# Designing a minibinder against a DUF2867 protein

The target was a bacterial DUF2867 domain-containing protein.

Target sequence: MNDNYDYIDCFEEKINSTSVDISKVMLAFFESSPKWVDVLFKIRNKIVSLFGLKNEVLDIDKIILPFKVGDKVGFFKVFEAYDNEIVVGEDDAHLDFRVSILLDKKKGNLLSVKTMVNFNNTFGKLYFFLIRPFHIIIVRTIIRNMKRKLEIARKFQI

Starting binder sequence: SKELRKAAKKQSKKFLKFMKPIAKILFKLYKQILKVKKEIKKAGGKDKKLNKKLKKLQDFMQSLLNVYLNAMIHFAMFLNAMSQEIAEAEAAEN

Computed backbone of the complex, before any changes:
């Protein structure tokens, strides 16, 4: 365990493709979220702004590769960027979370999506365990959708 | 897939029941913020104690509103993912 996190999970899929790399994986990750989620985050930001509160600027239409620490990918910030791994996430007053997206080419293109959470207070812990069943289903579906997208591109290239 | 629909409905009800008191707190915070803003206007805008109170209320509301709205987005994503899971399970039953 590289870091001391309060909660960790991991979902894995093997990607049966000869031309997969971390850049294609990150595009598939972004494209595997429904487009209407972008609209919901824009509504969130508008609601926060209407109360005179600080909000984050979303730059979802600009995906610039390679990713650098501090870049915005959809609704998340890039916290770590390596040749085969991108770590995105968000910090807030109640919890800090990270999602690691790793492509291990030495294990036959094993795609791993790992979630890591630190709780900053009791409310953050209670909140996370309320949403944990949602999180599990969401990530399972996303990683399967990513696998399909990455393998379809291979089929059309052949 | 009948079992998946029932489980999704149960989890949705549990989540919304938990979120309801948070929504009530947010509404109360909003009303308090409006009241304090009105008091500051009556005092000519420079009451140090009232402005400090306003900032504390706004900071708390910002933190709680962000959690609430992110939770509702997470819930919407769950409903979409569960709908896909149910559709795939029904296709596999053929």
């Amino acid at each position: 365990m590289n870091d001391n996190y309060d909660y960790i999970d991991c979902f894995e899929e093997k990607i049966n493709s000869t031309s997969v790399d971390i850049s294609k994986v990150m595009l598939a990750f972004f494209e595997s979220s429904p487009k209407w989620v972008d609209v919901l985050f824009k509504i969130r930001n508008k609601i926060v702004s209407l109360f005179g509160l600080k909000n984050e600027v979303l730059d979802i239409d600009k995906i610039i590769l390679p990713f650098k620490v501090g870049d915005k990918v959809g609704f998340f910030k890039v916290f770590e960027a390596y040749d085969n791994e991108i770590v995105v996430g968000e910090d807030d007053a109640h919890l800090d979370f990270r999602v690691s997206i790793l492509l291990d080419k030495k294990k036959g293109n094993l795609l791993s999506v790992k979630t890591m959470v630190n709780f900053n207070n009791t409310f953050g812990k209670l909140y996370f365990f309320l949403i944990r069943p949602f999180h599990i289903i969401i990530v399972r579906t996303i990683i399967r959708n990513m696998k399909r997208k990455l393998e379809i591109a291979r089929k059309f290239q052949i | 897939s009948k079992e998946l629909r029932k489980a999704a409905k149960k989890q949705s009800k549990k989540f919304l029941k938990f979120m309801k008191p948070i929504a009530k707190i947010l509404f109360k915070l909003y009303k308090q913020i409006l009241k304090v803003k009105k008091e500051i206007k009556k005092a000519g805008g420079k009451d140090k104690k009232l402005n400090k109170k306003l900032k504390k209320l706004q900071d708390f509301m910002q933190s709680l509103l962000n959690v609430y709205l992110n939770a509702m987005i997470h819930f919407a994503m769950f409903l979409n993912a569960m709908s896909q899971e149910i559709a795939e399970a029904e296709a596999a039953e053929n």

All structures and outcomes described here were predicted by computation, and none was measured in an experiment.

1. The first candidate, Q62->N + I73->V + N80->Q + Q84->E, was predicted to bind worse than the starting design. All four mutations lay in the binder's second helix. The shorter N62 lost a hydrogen bond to the backbone of target K54, while V73 kept target L40 but no longer reached F41 or R44. Either shortening could have loosened the fit, and the starting design was kept.

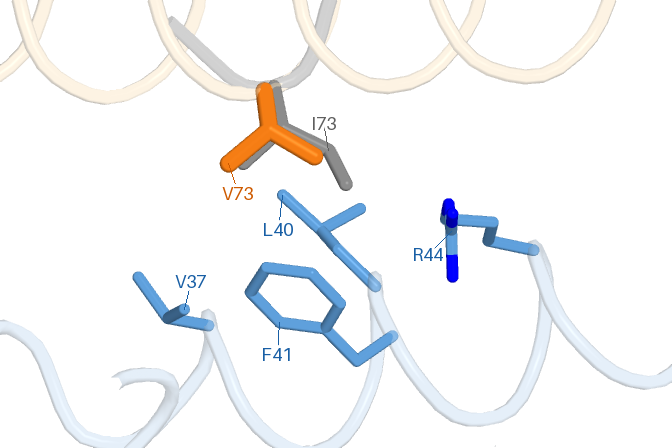
I73->V beside target V37, L40, F41 and R44, with the old side chain in gray, the new one in orange and target residues in blue. Each close-up shows one of several predicted models, with close polar atoms joined by dashes; a bond that most other predictions lack is treated as absent in the text.

2. With Q62->D + N70->E + F75->L + N80->F, predicted affinity fell relative to the start. Binder D62 formed a salt bridge with target R44, but E70 gave up its position's hydrogen bond to R44 for one to H94, landing near the target's acidic D92. Binder L75 only grazed target F134. Charge repulsion and thinner packing may have outweighed the new bonds.

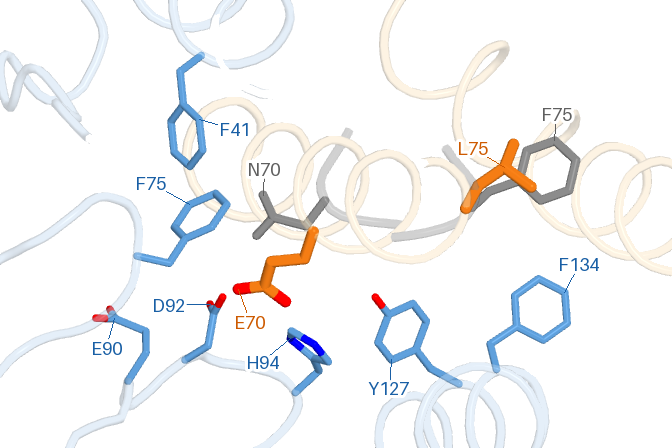
Binder mutations N70->E and F75->L, with target residues including D92, H94 and F134.

3. I22->H + L65->F + I73->E + M82->I was predicted to destabilize the complex severely. Binder position 65 exchanged contact with target F51 for L53. Binder E73 made a salt bridge to target R44 but lost F41. Placing a charge beside the target's nonpolar L40 may have cost more in lost hydration than the bridge repaid.

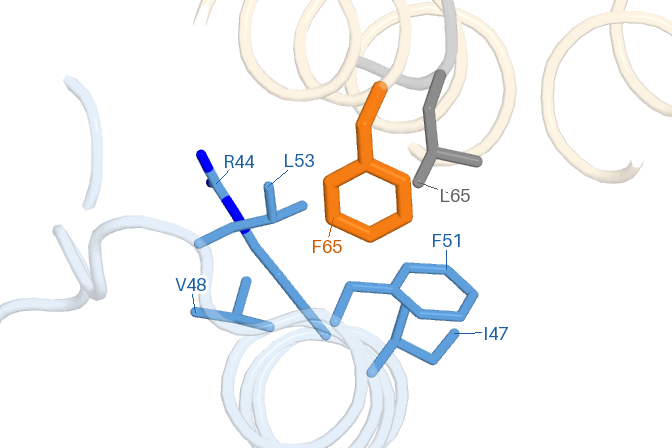
L65->F among target R44, I47, V48, F51 and L53.

4. Predicted binding was reduced by N66->I + V67->K + N70->D + F78->L. Two salt bridges appeared, from binder K67 to target D92 and from binder D70 to target R44. However, position 67 lost the target's F123 and Y127 rings, and position 78 lost I138. The missing hydrophobic contacts offer a plausible explanation, although the four effects could not be separated.

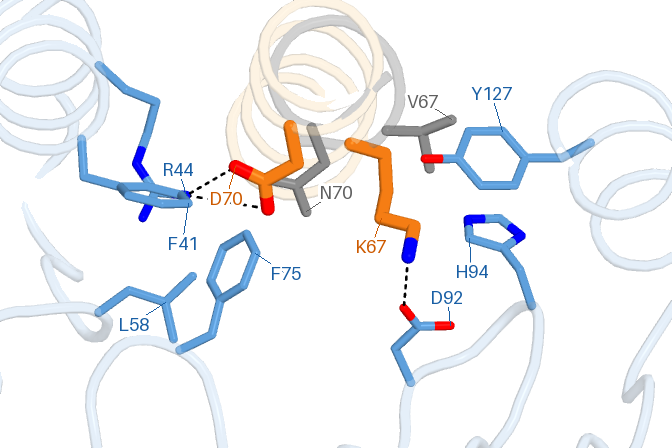
V67->K and N70->D near target R44, D92, H94 and Y127.

5. The single mutation N70->F was predicted to bind worse than the start. The asparagine had hydrogen-bonded to target R44, whereas the new ring lay against the target's F75. Binder I73 also lost touch with R44. This suggests that position 70 needed a polar partner for the arginine more than it needed hydrophobic bulk.

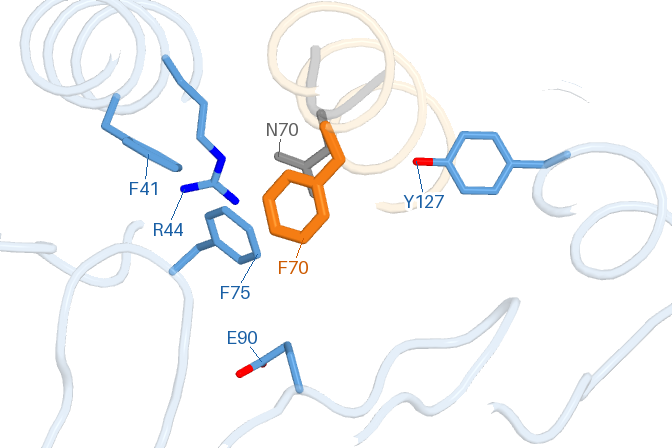
N70->F with the target's F41, R44, F75, E90 and Y127.

6. For Q62->D + N66->I + F78->Y + A81->L, predicted affinity dropped. Binder position 62 lost its hydrogen bond to the target backbone, and Y78 no longer met target I138. The larger L81 reached target P34 but left I137, so the added bulk may have disturbed a close fit. The starting sequence remained the best design so far.

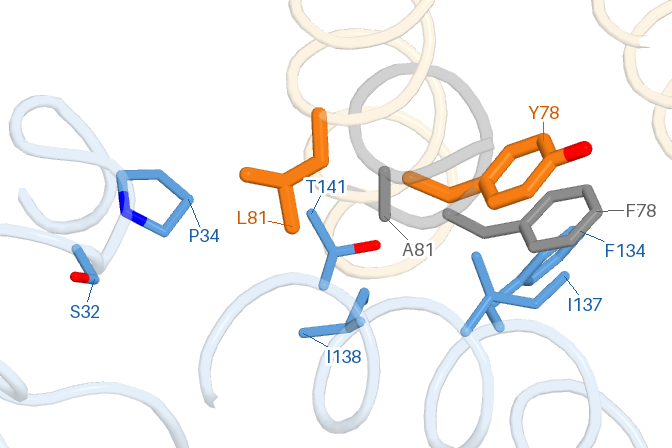
A81->L and F78->Y beside target P34, F134, I137, I138 and T141.

7. H74->I, on its own, was predicted to stabilize the complex. In the binder's second helix, the histidine had rested against target I131 and I138, while the isoleucine settled against F134. All three target residues are nonpolar, so a hydrocarbon side chain probably suited the patch better than a ring whose nitrogens need hydrogen-bond partners. This became the best design so far, and I74 was carried forward.

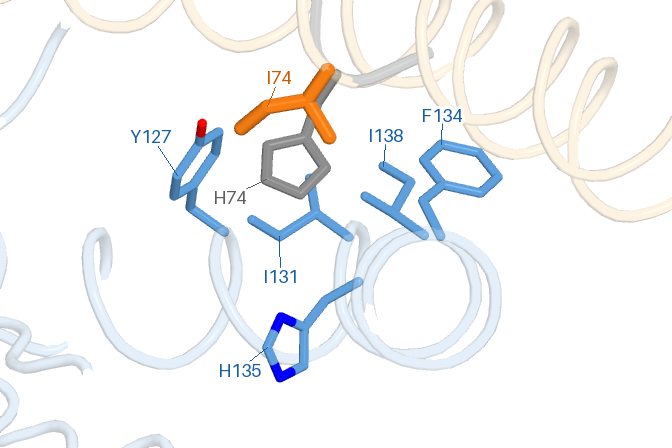
H74->I among target Y127, I131, F134, H135 and I138.

8. Adding F60->I left predicted binding essentially unchanged. Neither side chain at this second-helix position made a consistent contact with the target, which may explain the indifference. Binder I73 and I74 picked up contacts with the target's F75, to no evident benefit. The mutation was not kept.

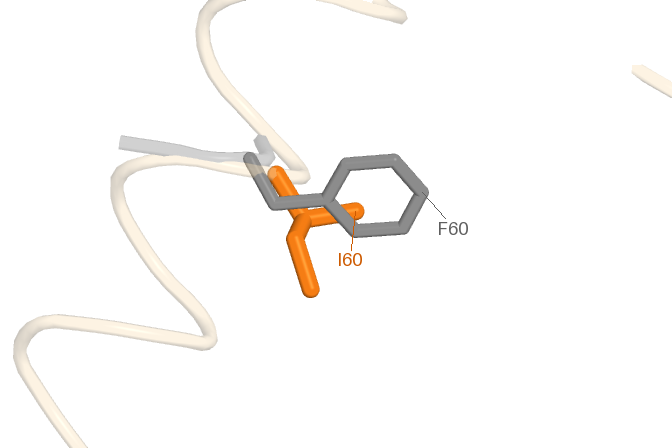
F60->I, with no target residue near enough to be drawn.

9. The combination V67->E + F75->V + F78->E + Q84->T was predicted to bind far worse than the best design so far. The binder could not be placed reliably, leaving its new contacts unknown. Previously, binder V67 had touched target H94, F123 and Y127, and F78 had covered F134, I137 and I138. Glutamates were probably poor matches for these largely hydrophobic surfaces.

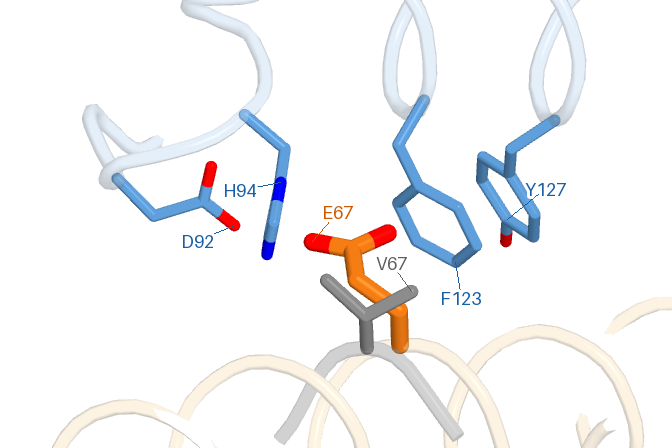
V67->E with target D92, H94, F123 and Y127.

10. Predicted affinity fell with F78->M alone. The methionine still touched target F134 and I138 but lost I137, and new contacts from the binder's first helix did not make up the difference. Since methionine is also nonpolar, hydrophobicity alone seemed insufficient here. The broad, rigid phenylalanine ring probably covered this stretch of target helix better.

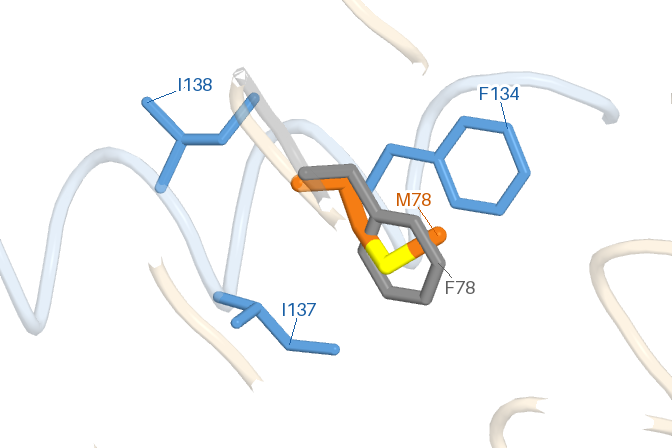
F78->M beside target F134, I137 and I138.

11. F15->L + F75->L + F78->H + N80->H was predicted to destabilize the complex. Each mutated residue retained its target neighbors, so the contacts explained little, although binder A71 lost target Y127 and binder A81 lost I138. One possibility is that the smaller, more polar H78 made a poorer partner for the same hydrophobic patch.

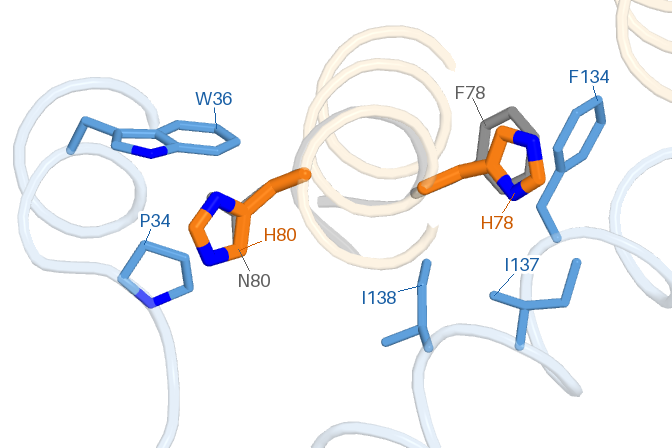
F78->H and N80->H near target P34, W36, F134, I137 and I138.

12. With F15->I + F18->L + I73->V + I74->K, predicted binding was sharply reduced. No trustworthy arrangement of the complex emerged. Before the change, the binder's first-helix F15 and F18 had both leaned on target L130, I73 had met L40, F41 and R44, and I74 had met F134. A charge at position 74 was a likely liability, perhaps compounded by shrinking the other side chains.

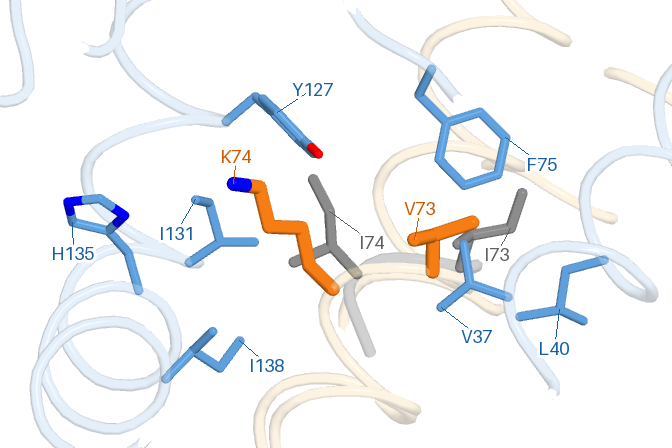
I73->V and I74->K with target residues including V37, L40, I131 and I138.

13. Q11->M + F15->I + L65->N + E88->Q made little difference to predicted affinity. Binder M11 extended from target P133 onto F134 and I137, while I15 kept F134 but lost L130. Binder N65 let go of target V48 and F51, and Q88 lacked the salt bridges to R144 and R148. The new packing may have offset these losses, or the lost contacts may have mattered little. The candidate was set aside.

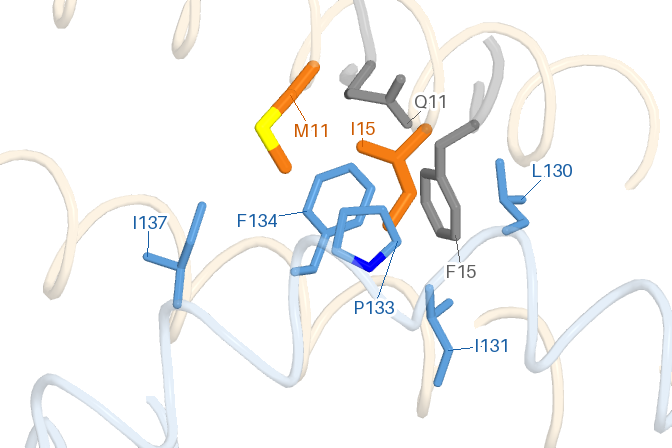
Q11->M and F15->I beside target L130, I131, P133, F134 and I137.

14. Predicted affinity fell steeply for Y30->A + Q62->F + L65->I + F78->L. Binder F62 stayed against the target loop at L53 and K54, but its ring could not supply the glutamine's hydrogen bond. Binder I65 touched target I47 instead of V48 and F51. A30 and L78 kept their target partners with smaller side chains, so several modest losses may have added up.

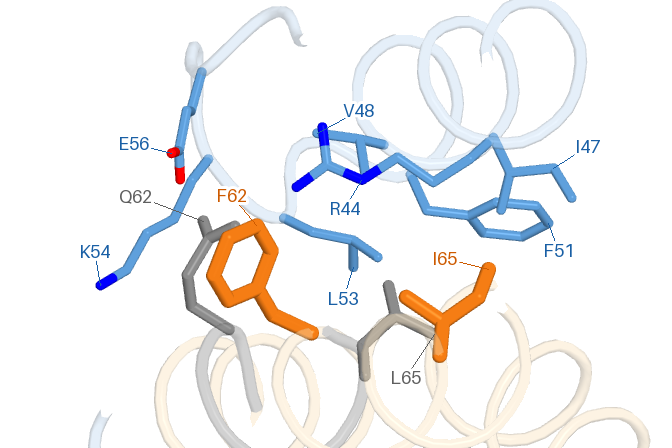
Q62->F and L65->I near target I47, V48, F51, L53 and K54.

15. The candidate Y30->M + Q58->G + V67->Y + M82->L was predicted to bind worse. Binder Y67 hydrogen-bonded to target D92 but left F123 and Y127, and L82 only brushed target I137. The hydrogen bond between binder N70 and target R44 also disappeared. As with lysine at position 67, reaching D92 may have been a poor exchange for the aromatic contacts.

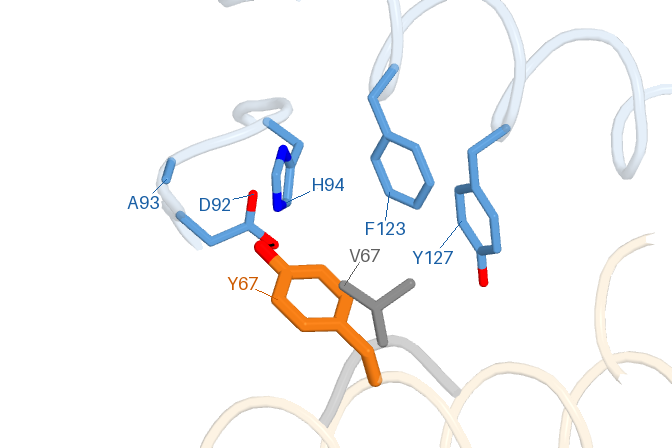
V67->Y among target D92, A93, H94, F123 and Y127.

16. Q11->D + F18->K + I22->V + F78->D was predicted to destabilize the complex greatly. The binder's placement was too uncertain to assign contacts. The original first-helix residues had touched target P133, L130 and F123, respectively, and F78 had covered the patch around I137. Introducing charges opposite so much nonpolar surface probably did the damage.

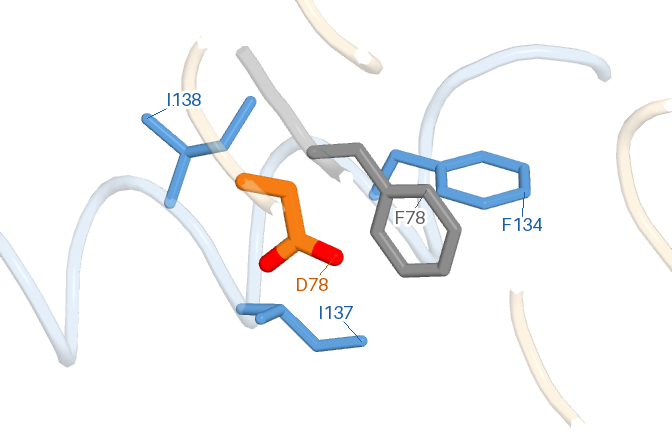
F78->D with target F134, I137 and I138.

17. Predicted binding stayed about level with Q11->H + F15->L + A71->S + A76->I. Binder H11 added contact with target F134, L15 retained L130 and F134, S71 hydrogen-bonded to Y127, and I76 reached L40 as well as W36. Meanwhile, binder V67 lost target H94 and binder F75 lost F134, perhaps cancelling the gains. The best design so far still carried only H74->I.

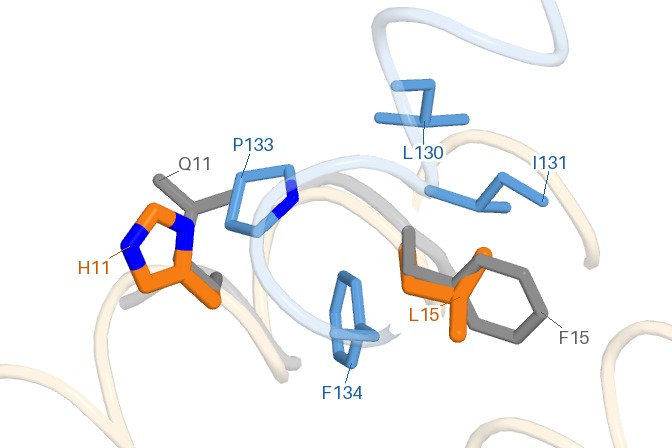
F15->L and Q11->H beside target L130, I131, P133 and F134.

18. With F18->Q + N70->D + A71->S + N80->Q, predicted affinity rose. Binder D70 replaced the hydrogen bond to target R44 with a salt bridge and also touched Y127. Binder S71 shifted from target Y127 to L130, Q18 retained L130, and Q80 kept W36 but lost P34. Binder F60 and S63 also gained contact with target F123. The salt bridge may have helped, but N70->D was never tested alone and had also appeared in candidate 4, where V67 and F78 were replaced. All four mutations were kept.

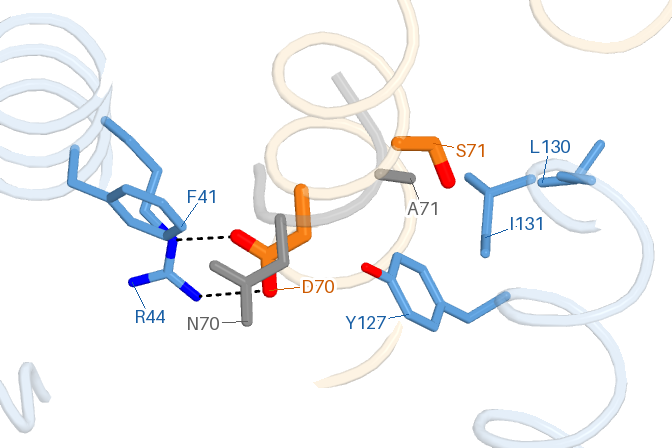
N70->D and A71->S near target F41, R44, Y127, L130 and I131.

The best design overall was candidate 18, which carried F18->Q + N70->D + A71->S + H74->I + N80->Q. It was predicted to bind far better than the start, and its interface was modelled with confidence.

Final binder sequence: SKELRKAAKKQSKKFLKQMKPIAKILFKLYKQILKVKKEIKKAGGKDKKLNKKLKKLQDFMQSLLNVYLDSMIIFAMFLQAMSQEIAEAEAAEN

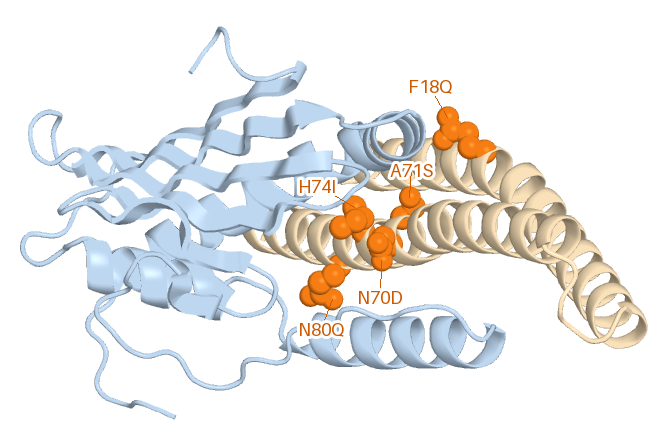
The whole final complex, with the target in pale blue, the binder in pale orange and side chains that differ from the start as orange spheres.

Against this target, the predictions favored a mostly hydrophobic face on the binder's second helix. The clearest evidence came from single mutations opposite target I131, F134, I137 and I138: isoleucine was preferred to histidine at binder position 74, and phenylalanine to methionine at 78. Every candidate that replaced F78 had lower predicted affinity. The same held for binder V67, facing target F123 and Y127, and I73, facing L40 and F41, although those two were only changed alongside other mutations.

The favored polar residues had specific partners. At binder position 70, the predictions supported a short side chain able to engage target R44, either asparagine or the final design's aspartate. Binder Q62 hydrogen-bonded to the backbone of target K54, and every combination replacing it was predicted to bind worse. There was more freedom at binder positions 11, 15 and 60, and one candidate lost both L65 and the E88 salt bridges with little predicted change.

The predictions argued against putting charges on the hydrophobic face at binder positions 67, 73, 74 and 78, placing phenylalanine at 70, or giving up nonpolar packing to gain a polar bond. They favored keeping V67, I73, I74 and F78 together, supported by Q62 and a short polar or acidic partner for the target's R44.